# Nanobody mutations against a Cellvibrionales virulence factor domain-containing protein

Target, virulence factor domain-containing protein from Cellvibrionales: MQKIEVFWRDIPAQILVKSGRVRGKVLLTHRFQAAIDRAAMRAGKGSSDDYLQDWRRVTSTIEGEGSPQALAQQFADAVEAAYSDADIKQLVAAKGLRVASA

Starting nanobody, the first parent sequence, numbered sequentially along the chain: EVQLVESGGGLVEAGGSLRLSCVASGLTSSDMAMAWFRQVPGQEREFVSHIRWSDGSTYYADSVKGRFTISRDNAKNAMYLQMNELKPDDTAVYYCAADESRYSSGTHPDDYDFWGQGTQVTVSS

In silico complex, binder last:
């Protein structure tokens, strides 16, 4: 079973869990969505190819009980709990990057 | 229930043109994106192009950029792919796909929740 974490730069956006043909998908909440929009604006990447190039995916193999959708929700809940509003504000200020320098 | 229906595929000579259509029903989000993917037997589905419904922004795979044009008709919930200067390498089953969110690159099959059944495009040399 695979877990797929979708990020814009370093800002989480979605969690997917795949098992064969079955897929679970959970969008993170509005504060992450707004953070991505604001970080992209600050980076000068409000549209077009430049914005899309910064999307990335992290795939890992997982084991778990329950449906792919239930697992995706569990992982999404864990991400929501792991990021404070202050953490998100720092990501926005850094244009979506965890590290302030390239 | 979301349904996507493709049409417009067929056989065409190299250098020719085809226009694909996809009509969607049951979609409820104004933030949706729709896309074209294509697949050759034995290969993974390949991204062709997408369009975001909210602002009309478009994106193309490098292999089709300048030759293919994606467009939409919001009133009909329809998406079109104008394919010009077709090459034998464009031969594939073309799939319409839809995602009711905008928080992904929109370039992976996994980004899309809903799929049509596909329409065959064959480009002869």
């Amino acid at each position: 079973m695979q877990k797929i974490e979708v990020f814009w730069r370093d800002i989480p956006a979605q969690i997917l869990v795949k098992s064969g043909r079955v897929r679970g998908k959970v969008l993170l909440t509005h504060r992450f969505q707004a953070a991505i929009d604001r970080a992209a604006m600050r980076a000068g990447k409000g549209s077009s190819d430049d914005y899309l190039q910064d999307w990335r995916r992290v795939t890992s193999t997982i084991e778990g009980e329950g449906s792919p959708q239930a697992l995706a929700q569990q992982f999404a809940d864990a991400v929501e709990a792991a990021y404070s509003d202050a953490d998100i504000k720092q990501l926005v200020a850094a244009k979506g990057l965890r590290v302030a320098s390239a | 229930e979301v349904q996507l229906v493709e049409s417009g595929g067929g056989l065409v000579e190299a250098g020719g043109s085809l226009r694909l259509s996809c009509v969607a029903s049951g979609l409820t989000s104004s933030d949706m994106a729709m896309a074209w993917f294509r697949q050759v037997p034995g290969q993974e589905r390949e991204f062709v192009s997408h369009i975001r419904w909210s602002d009309g922004s478009t994106y193309y795979a490098d292999s089709v950029k300048g030759r293919f044009t994606i467009s939409r008709d919001n009133a009909k919930n329809a998406m079109y792919l104008q394919m010009n200067e077709l090459k034998p390498d464009d031969t594939a089953v073309y799939y319409c796909a839809a995602d009711e969110s905008r928080y992904s690159s929109g370039t992976h099959p996994d980004d899309y929740d809903f799929w049509g059944q596909g329409t065959q495009v064959t480009v002869s040399s």

All structures and binding effects described here were calculated, not determined by experiment.

1. The first mutant combined Arg52Tyr in CDR2 with Tyr112Arg in CDR3. In the parent sequence, Arg52 only grazed the target's Tyr51, and Tyr112 made similarly light contact with the target's Arg23. Together, the mutations were predicted to diminish binding. Tyr52 did gain packing against the target's Tyr51 and Leu52, but Arg112 made no better contact than the tyrosine had. Elsewhere, Asp99 lost its salt bridge with Lys25, Asp110 lost the one with Arg57, and the backbone of Tyr103 lost its hydrogen bond to Gln14. One possible reason is that Arg112 brought positive charge close to a target surface already rich in it, though the pair was not separated.

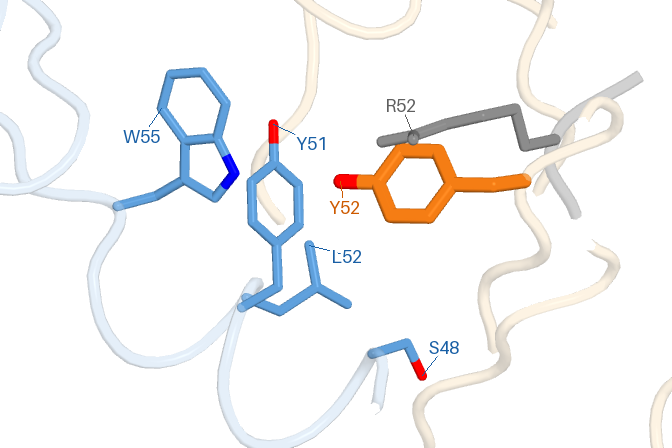
Close-up of Arg52Tyr, with the old side chain in gray, the new one in orange and the target's Ser48, Tyr51, Leu52 and Trp55 in blue. Each close-up shows one of several predicted models, with close polar atoms joined by dashes; a bond that most other predictions lack is treated as absent in the text.

2. Tyr103Pro changed a CDR3 residue with many contacts. Tyr103 packed on the target's Gln33, Ile36, Asp37 and Trp55, hydrogen-bonded to Asp37, and made a backbone hydrogen bond to Gln14. The mutation was computed to be highly unfavorable, and the model could no longer place the nanobody on the target with confidence. Proline has neither an aromatic ring nor a hydroxyl group, so it probably could not replace what the tyrosine supplied.

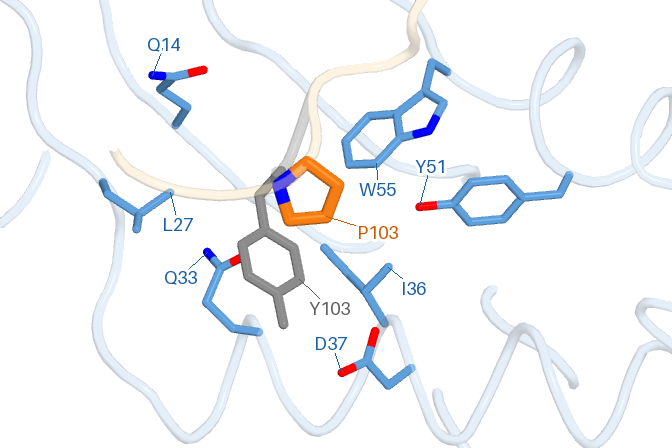
Close-up of Tyr103Pro with the target's Gln14, Leu27, Gln33, Ile36, Asp37, Tyr51 and Trp55.

3. This mutant paired Tyr59Leu in CDR2 with Ser101Tyr in CDR3. Tyr59 had packed on the target's Leu52, and Ser101 on its Leu27. The predicted effect was strongly negative, with no reliable placement on the target and therefore no new contacts to interpret. A bulky tyrosine may have been too large for the place of a small serine, but the loss of Tyr59 could equally have contributed.

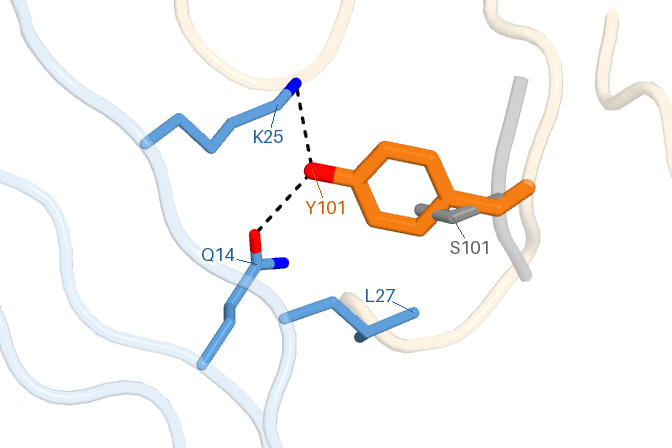
Close-up of Ser101Tyr with the target's Gln14, Lys25 and Leu27.

4. Arg52Leu was tried alone. As before, the arginine it replaced had only slight contact with the target's Tyr51. The mutant scored level with the parent sequence, so the mutation is predicted to be harmless. Leu52 had no lasting contact with the target. The likely explanation is that Arg52 contributed little there, leaving little to lose.

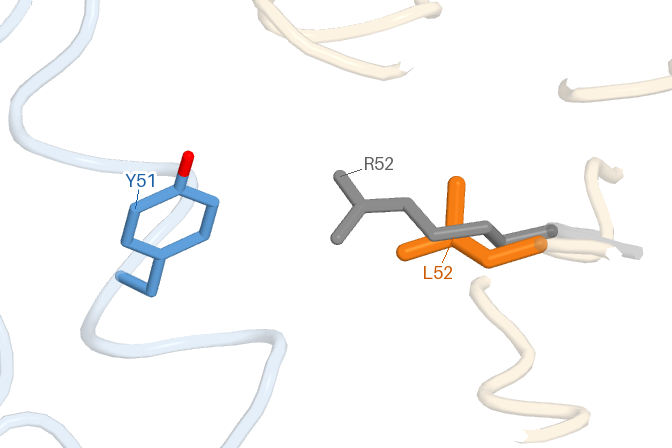
Close-up of Arg52Leu with the target's Tyr51.

5. Two CDR3 mutations, Asp99Glu and Ser105Tyr, were made together. Asp99 formed a salt bridge with the target's Lys25, while Ser105 packed on its Trp55. The mutant scored below the parent sequence. Glu99 kept the salt bridge, as its matching charge would allow, but Tyr105 made only light contact with Tyr51 and Trp55. The whole nanobody shifted on the target, and three interactions disappeared: Ser101 packing on Leu27, the salt bridge from Arg102 to Asp37, and the backbone hydrogen bond from Tyr103 to Gln14. The larger side chain at 105 may have forced the shift, though the pair leaves this unproven.

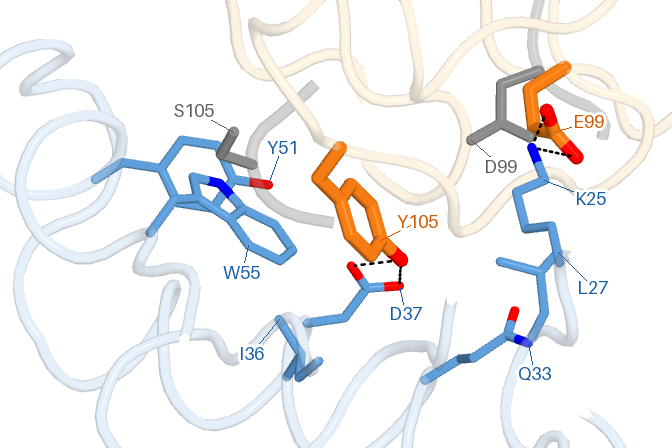
Close-up of Ser105Tyr and Asp99Glu, with the old binder laid onto the new pose and the target's Lys25, Leu27, Gln33, Ile36, Asp37, Tyr51 and Trp55 shown.

6. Asp110Glu lengthened an acidic side chain in CDR3. Asp110 packed on the target's Lys18, formed salt bridges with Lys18 and Arg57, and made a backbone hydrogen bond to Arg23. The mutation was predicted to boost binding, and Glu110 entered the parent sequence. It kept the salt bridge with Arg57 and the backbone bond to Arg23, gave up the salt bridge with Lys18, and now packed on Leu16. The longer side chain probably allowed that added packing while preserving the negative charge.

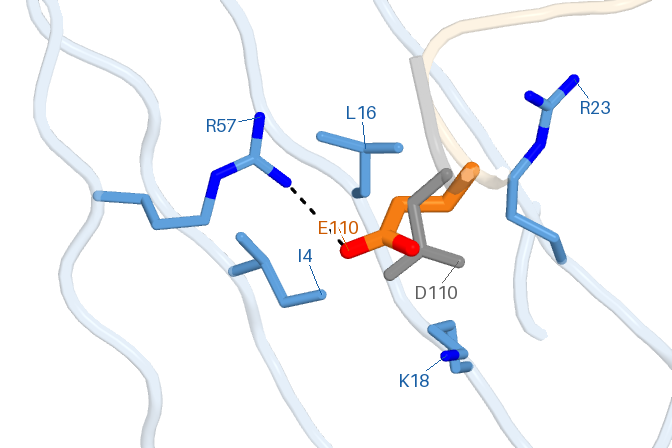
Close-up of Asp110Glu with the target's Ile4, Leu16, Lys18, Arg23 and Arg57.

7. Ser101Thr tested a small enlargement at the CDR3 position that packed on the target's Leu27. Its predicted effect was neutral, and the parent sequence kept Ser101. Thr101 still packed on Leu27, and added packing and a hydrogen bond to Lys25, while Tyr103 also came to pack on Leu27. These extra contacts did not translate into a better score, and the contacts do not show why.

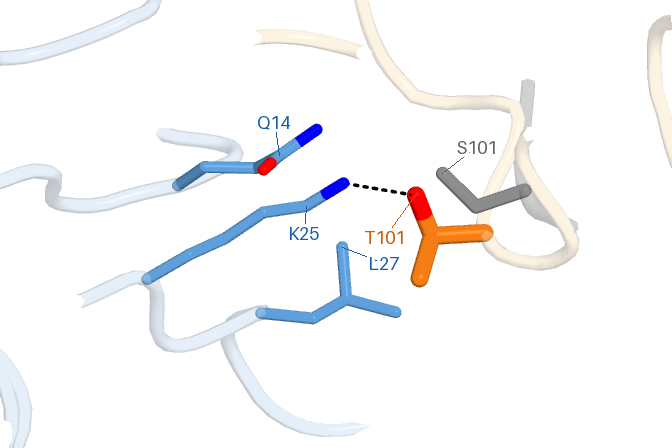
Close-up of Ser101Thr with the target's Gln14, Lys25 and Leu27.

8. Ser101Thr was then combined with Ala33Arg in CDR1. Ala33 had no lasting contact with the target, and Ser101 again packed on Leu27. This pair was computed to be favorable, and both mutations joined the parent sequence. Thr101 made the same new contacts as in the previous mutant, and Arg33 only brushed the target's Leu52. Since Ser101Thr alone had been neutral on the same parent, the gain appears to depend on Arg33, either by itself or in combination. Its slight contact does not explain how.

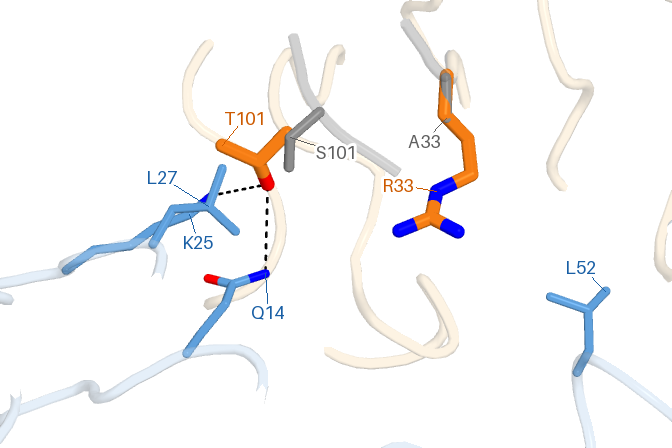
Close-up of Ser101Thr and Ala33Arg with the target's Gln14, Lys25, Leu27 and Leu52.

9. Tyr112Gly removed the whole side chain of a CDR3 residue that barely met the target's Arg23. The mutant was predicted to bind about as well as the parent sequence, which stayed unchanged. The backbone of Gly112 gained a hydrogen bond to Arg23, whereas Thr101 lost its hydrogen bond to Lys25 and Tyr103 its packing on Leu27. These gains and losses may have roughly cancelled, and the tyrosine side chain seems to have mattered little.

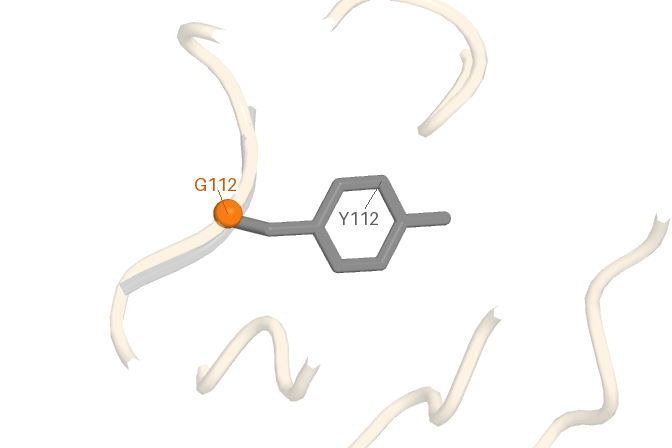
Close-up of Tyr112Gly, where no target residue is close enough to be drawn.

10. Ser104Leu put a larger, greasy side chain near the tip of CDR3. Ser104 lay lightly against the target's Val6, Gln14, Leu52, Trp55 and Arg57. The mutation was predicted to be very harmful, and the model lost any dependable placement. With so many target residues close by, there was probably little room for a bigger side chain.

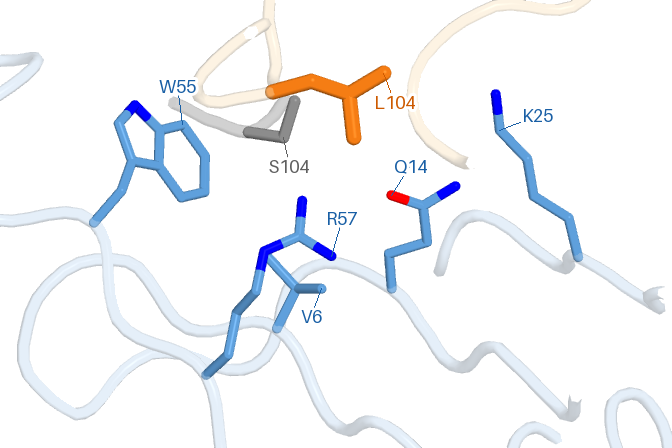
Close-up of Ser104Leu with the target's Val6, Gln14, Lys25, Trp55 and Arg57.

11. Tyr103Leu and Ser104Glu changed two neighbors in CDR3. Tyr103 packed on the target's Leu27, Gln33, Ile36, Asp37 and Trp55, with a hydrogen bond to Asp37 and a backbone one to Gln14; Ser104 had the same light contacts as before. The double mutant scored far below the parent sequence, again without a trustworthy pose. Leucine is hydrophobic but cannot supply tyrosine's ring or hydroxyl, which may account for part of the loss. The share due to Ser104Glu is unknown.

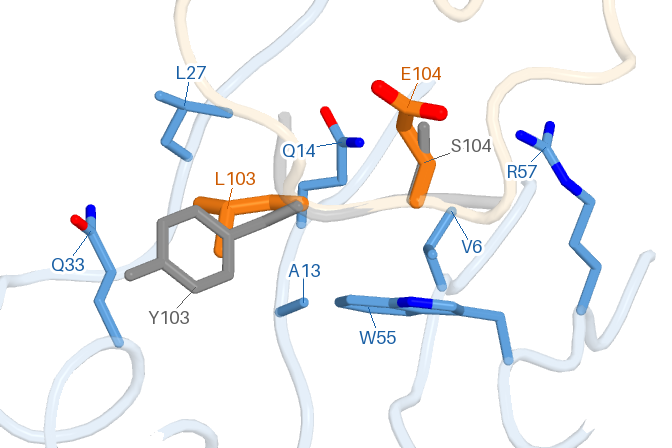
Close-up of Tyr103Leu and Ser104Glu with the target's Val6, Ala13, Gln14, Leu27, Gln33, Trp55 and Arg57.

12. Arg52Leu returned, this time with Tyr112Gln. Arg52 now had no steady contact with the target, and Tyr112 still only skimmed Arg23. The pair was predicted to be helpful, so Leu52 and Gln112 became part of the parent sequence. Leu52 made no steady contact either, while the backbone of Gln112 formed a hydrogen bond to Arg23. Thr101 lost its hydrogen bond to Lys25, and Tyr103 its packing on Leu27. The neutral glycine mutant had shown the same contact changes, so they do not explain the gain, and neither mutation can be credited alone.

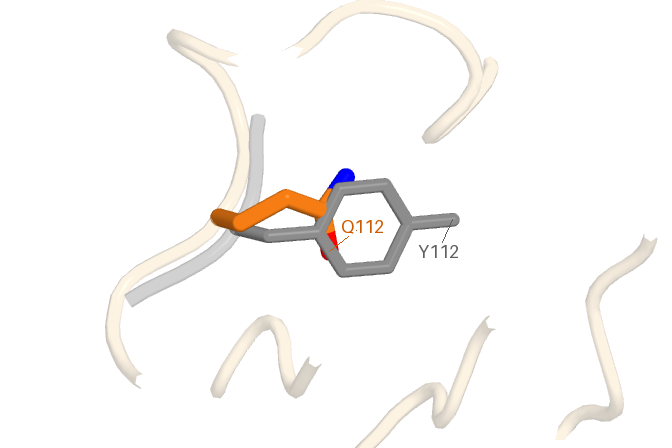
Close-up of Tyr112Gln, where no target residue is close enough to be drawn.

13. Asp111Tyr replaced an acidic CDR3 residue that formed a salt bridge with the target's Arg57 and a backbone hydrogen bond to Lys25. No clear change in binding was predicted, and Asp111 was retained. Tyr111 kept the backbone bond and packed on Val6, Leu16 and Arg57. The backbone of Ser104 gained a hydrogen bond to Trp55, but Glu110 no longer packed on Lys18. Aromatic packing seems to have made up for the lost charge pairing.

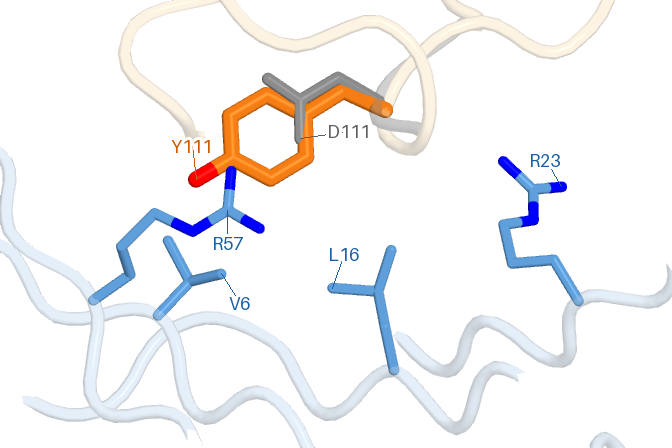
Close-up of Asp111Tyr with the target's Val6, Leu16, Arg23 and Arg57.

14. His108Gln and Asp111Trp were introduced together in CDR3. His108 packed on the target's Arg57, the same residue that Asp111 held by a salt bridge, alongside its backbone bond to Lys25. The combination was computed to be severely unfavorable, with no convincing placement on the target. Both mutations altered contacts with Arg57, which may have weakened that region, but the model does not separate their effects.

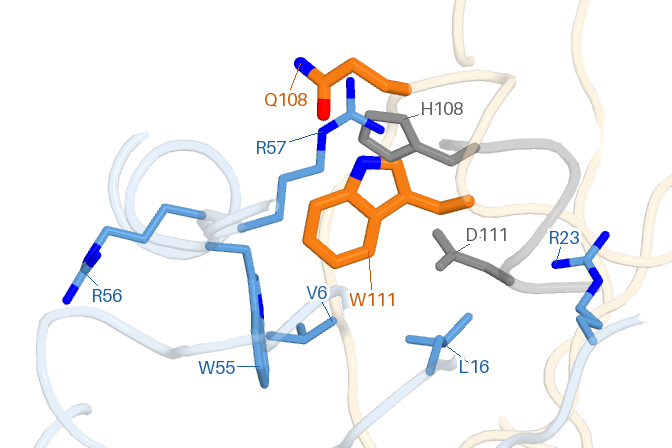
Close-up of Asp111Trp and His108Gln with the target's Val6, Leu16, Arg23, Trp55, Arg56 and Arg57.

15. Arg33Tyr revisited CDR1, where Arg33 lightly touched the target's Leu52. The mutant scored on a par with the parent sequence, and Arg33 stayed. Tyr33 made light contact with both Tyr51 and Leu52, while Tyr103 lost its packing on Trp55. With either side chain contacting the target so weakly, a small effect is unsurprising.

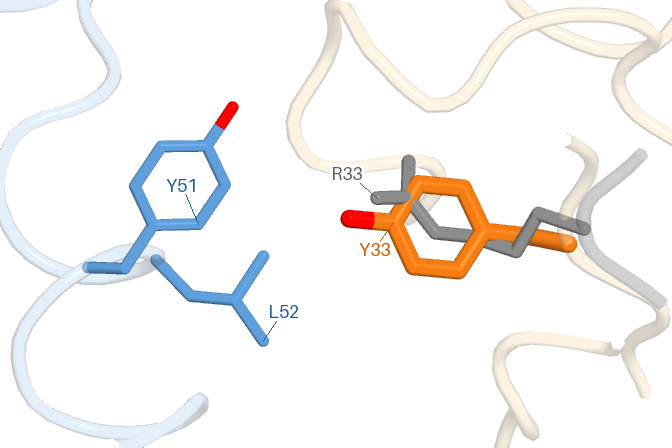
Close-up of Arg33Tyr with the target's Tyr51 and Leu52.

16. His50Ile in CDR2 was paired with Glu110Met in CDR3. His50 barely reached the target's Leu52. Glu110 packed on Ile4, Leu16 and Lys18, formed a salt bridge with Arg57, and made a backbone hydrogen bond to Arg23. The predicted effect was strongly negative, and no firm pose remained. Methionine cannot form the salt bridge with Arg57, a plausible cause, although His50Ile was not tested separately.

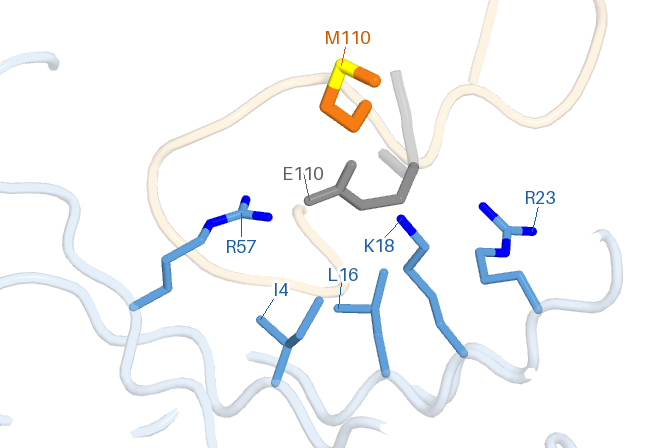
Close-up of Glu110Met, with the variant laid onto the earlier design's pose and the target's Ile4, Leu16, Lys18, Arg23 and Arg57 shown.

17. Tyr59Leu was tried again, now with Ser104Ile. Tyr59 packed on the target's Asp49 and Leu52, and Ser104 lay lightly against Val6, Gln14, Leu52 and Trp55. Together they were predicted to diminish binding greatly. Leu59 still packed on Asp49 and Leu52, and Ile104 packed on Val6 and Gln14. However, Asp99 lost its salt bridge with Lys25, Thr101 its packing on Leu27, and Asp111 its backbone bond to Lys25. The bulkier Ile104 may have disturbed the rest of CDR3, though the pair does not prove it.

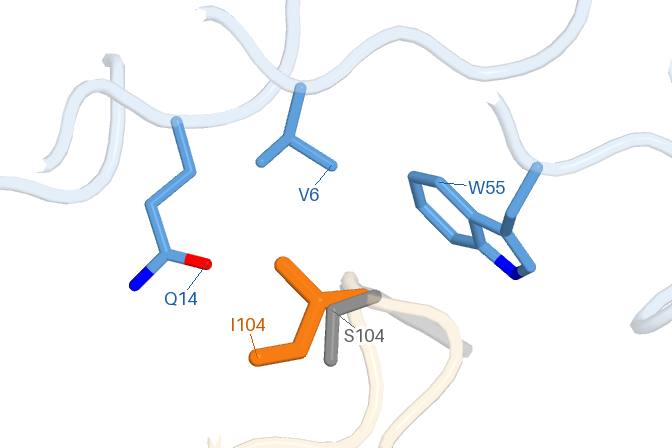
Close-up of Ser104Ile with the target's Val6, Gln14 and Trp55.

The best design overall was therefore the parent sequence as it stood after mutant 12, with Ala33Arg, Arg52Leu, Ser101Thr, Asp110Glu and Tyr112Gln. It was predicted to bind far better than the starting nanobody: EVQLVESGGGLVEAGGSLRLSCVASGLTSSDMRMAWFRQVPGQEREFVSHILWSDGSTYYADSVKGRFTISRDNAKNAMYLQMNELKPDDTAVYYCAADETRYSSGTHPEDQDFWGQGTQVTVSS

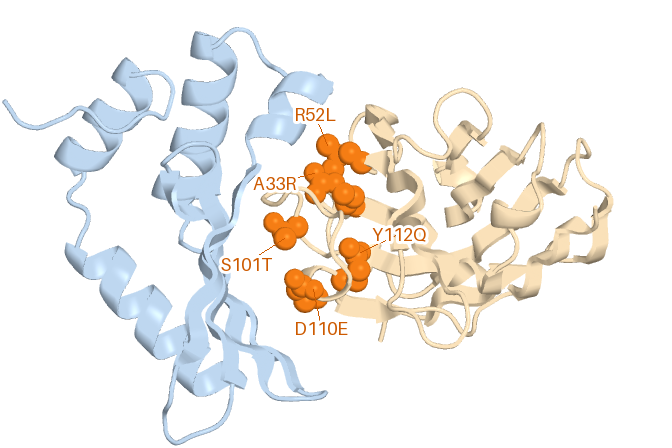
The whole final complex, with the target in pale blue, the binder in pale orange and the side chains that differ from the start as orange spheres.

**What this target wants from a binder**

The predictions favor a CDR3 that meets the target's basic residues with acidic ones. In the final model, Asp99 and Asp113 pair with Lys25, Asp113 also pairs with Arg23, and Glu110 and Asp111 pair with Arg57. At 110, glutamate was favored over aspartate, and methionine appeared only in a failed pair. Position 111 was more forgiving, since tyrosine was tolerated there. Arg102 supplies the opposite charge, for the target's Asp37.

Tyr103 is best kept: it joins aromatic packing to hydrogen bonding, and both mutants lacking it fared very badly, although one carried a second mutation. Ser104 is best left small, as leucine failed alone and glutamate and isoleucine failed in pairs. At 101, serine and threonine both served, while tyrosine failed in a pair. Tyr59 is prudent to keep, but its replacement was never tested alone.

Positions 33, 52 and 112 touch the target only lightly and tolerate more variety. Arg33, Leu52 and Gln112 arrived in favorable pairs, so their separate contributions remain uncertain. Adding bulk to the crowded part of CDR3, or removing its acidic charge without replacing the lost contacts, is what the predictions most suggest avoiding.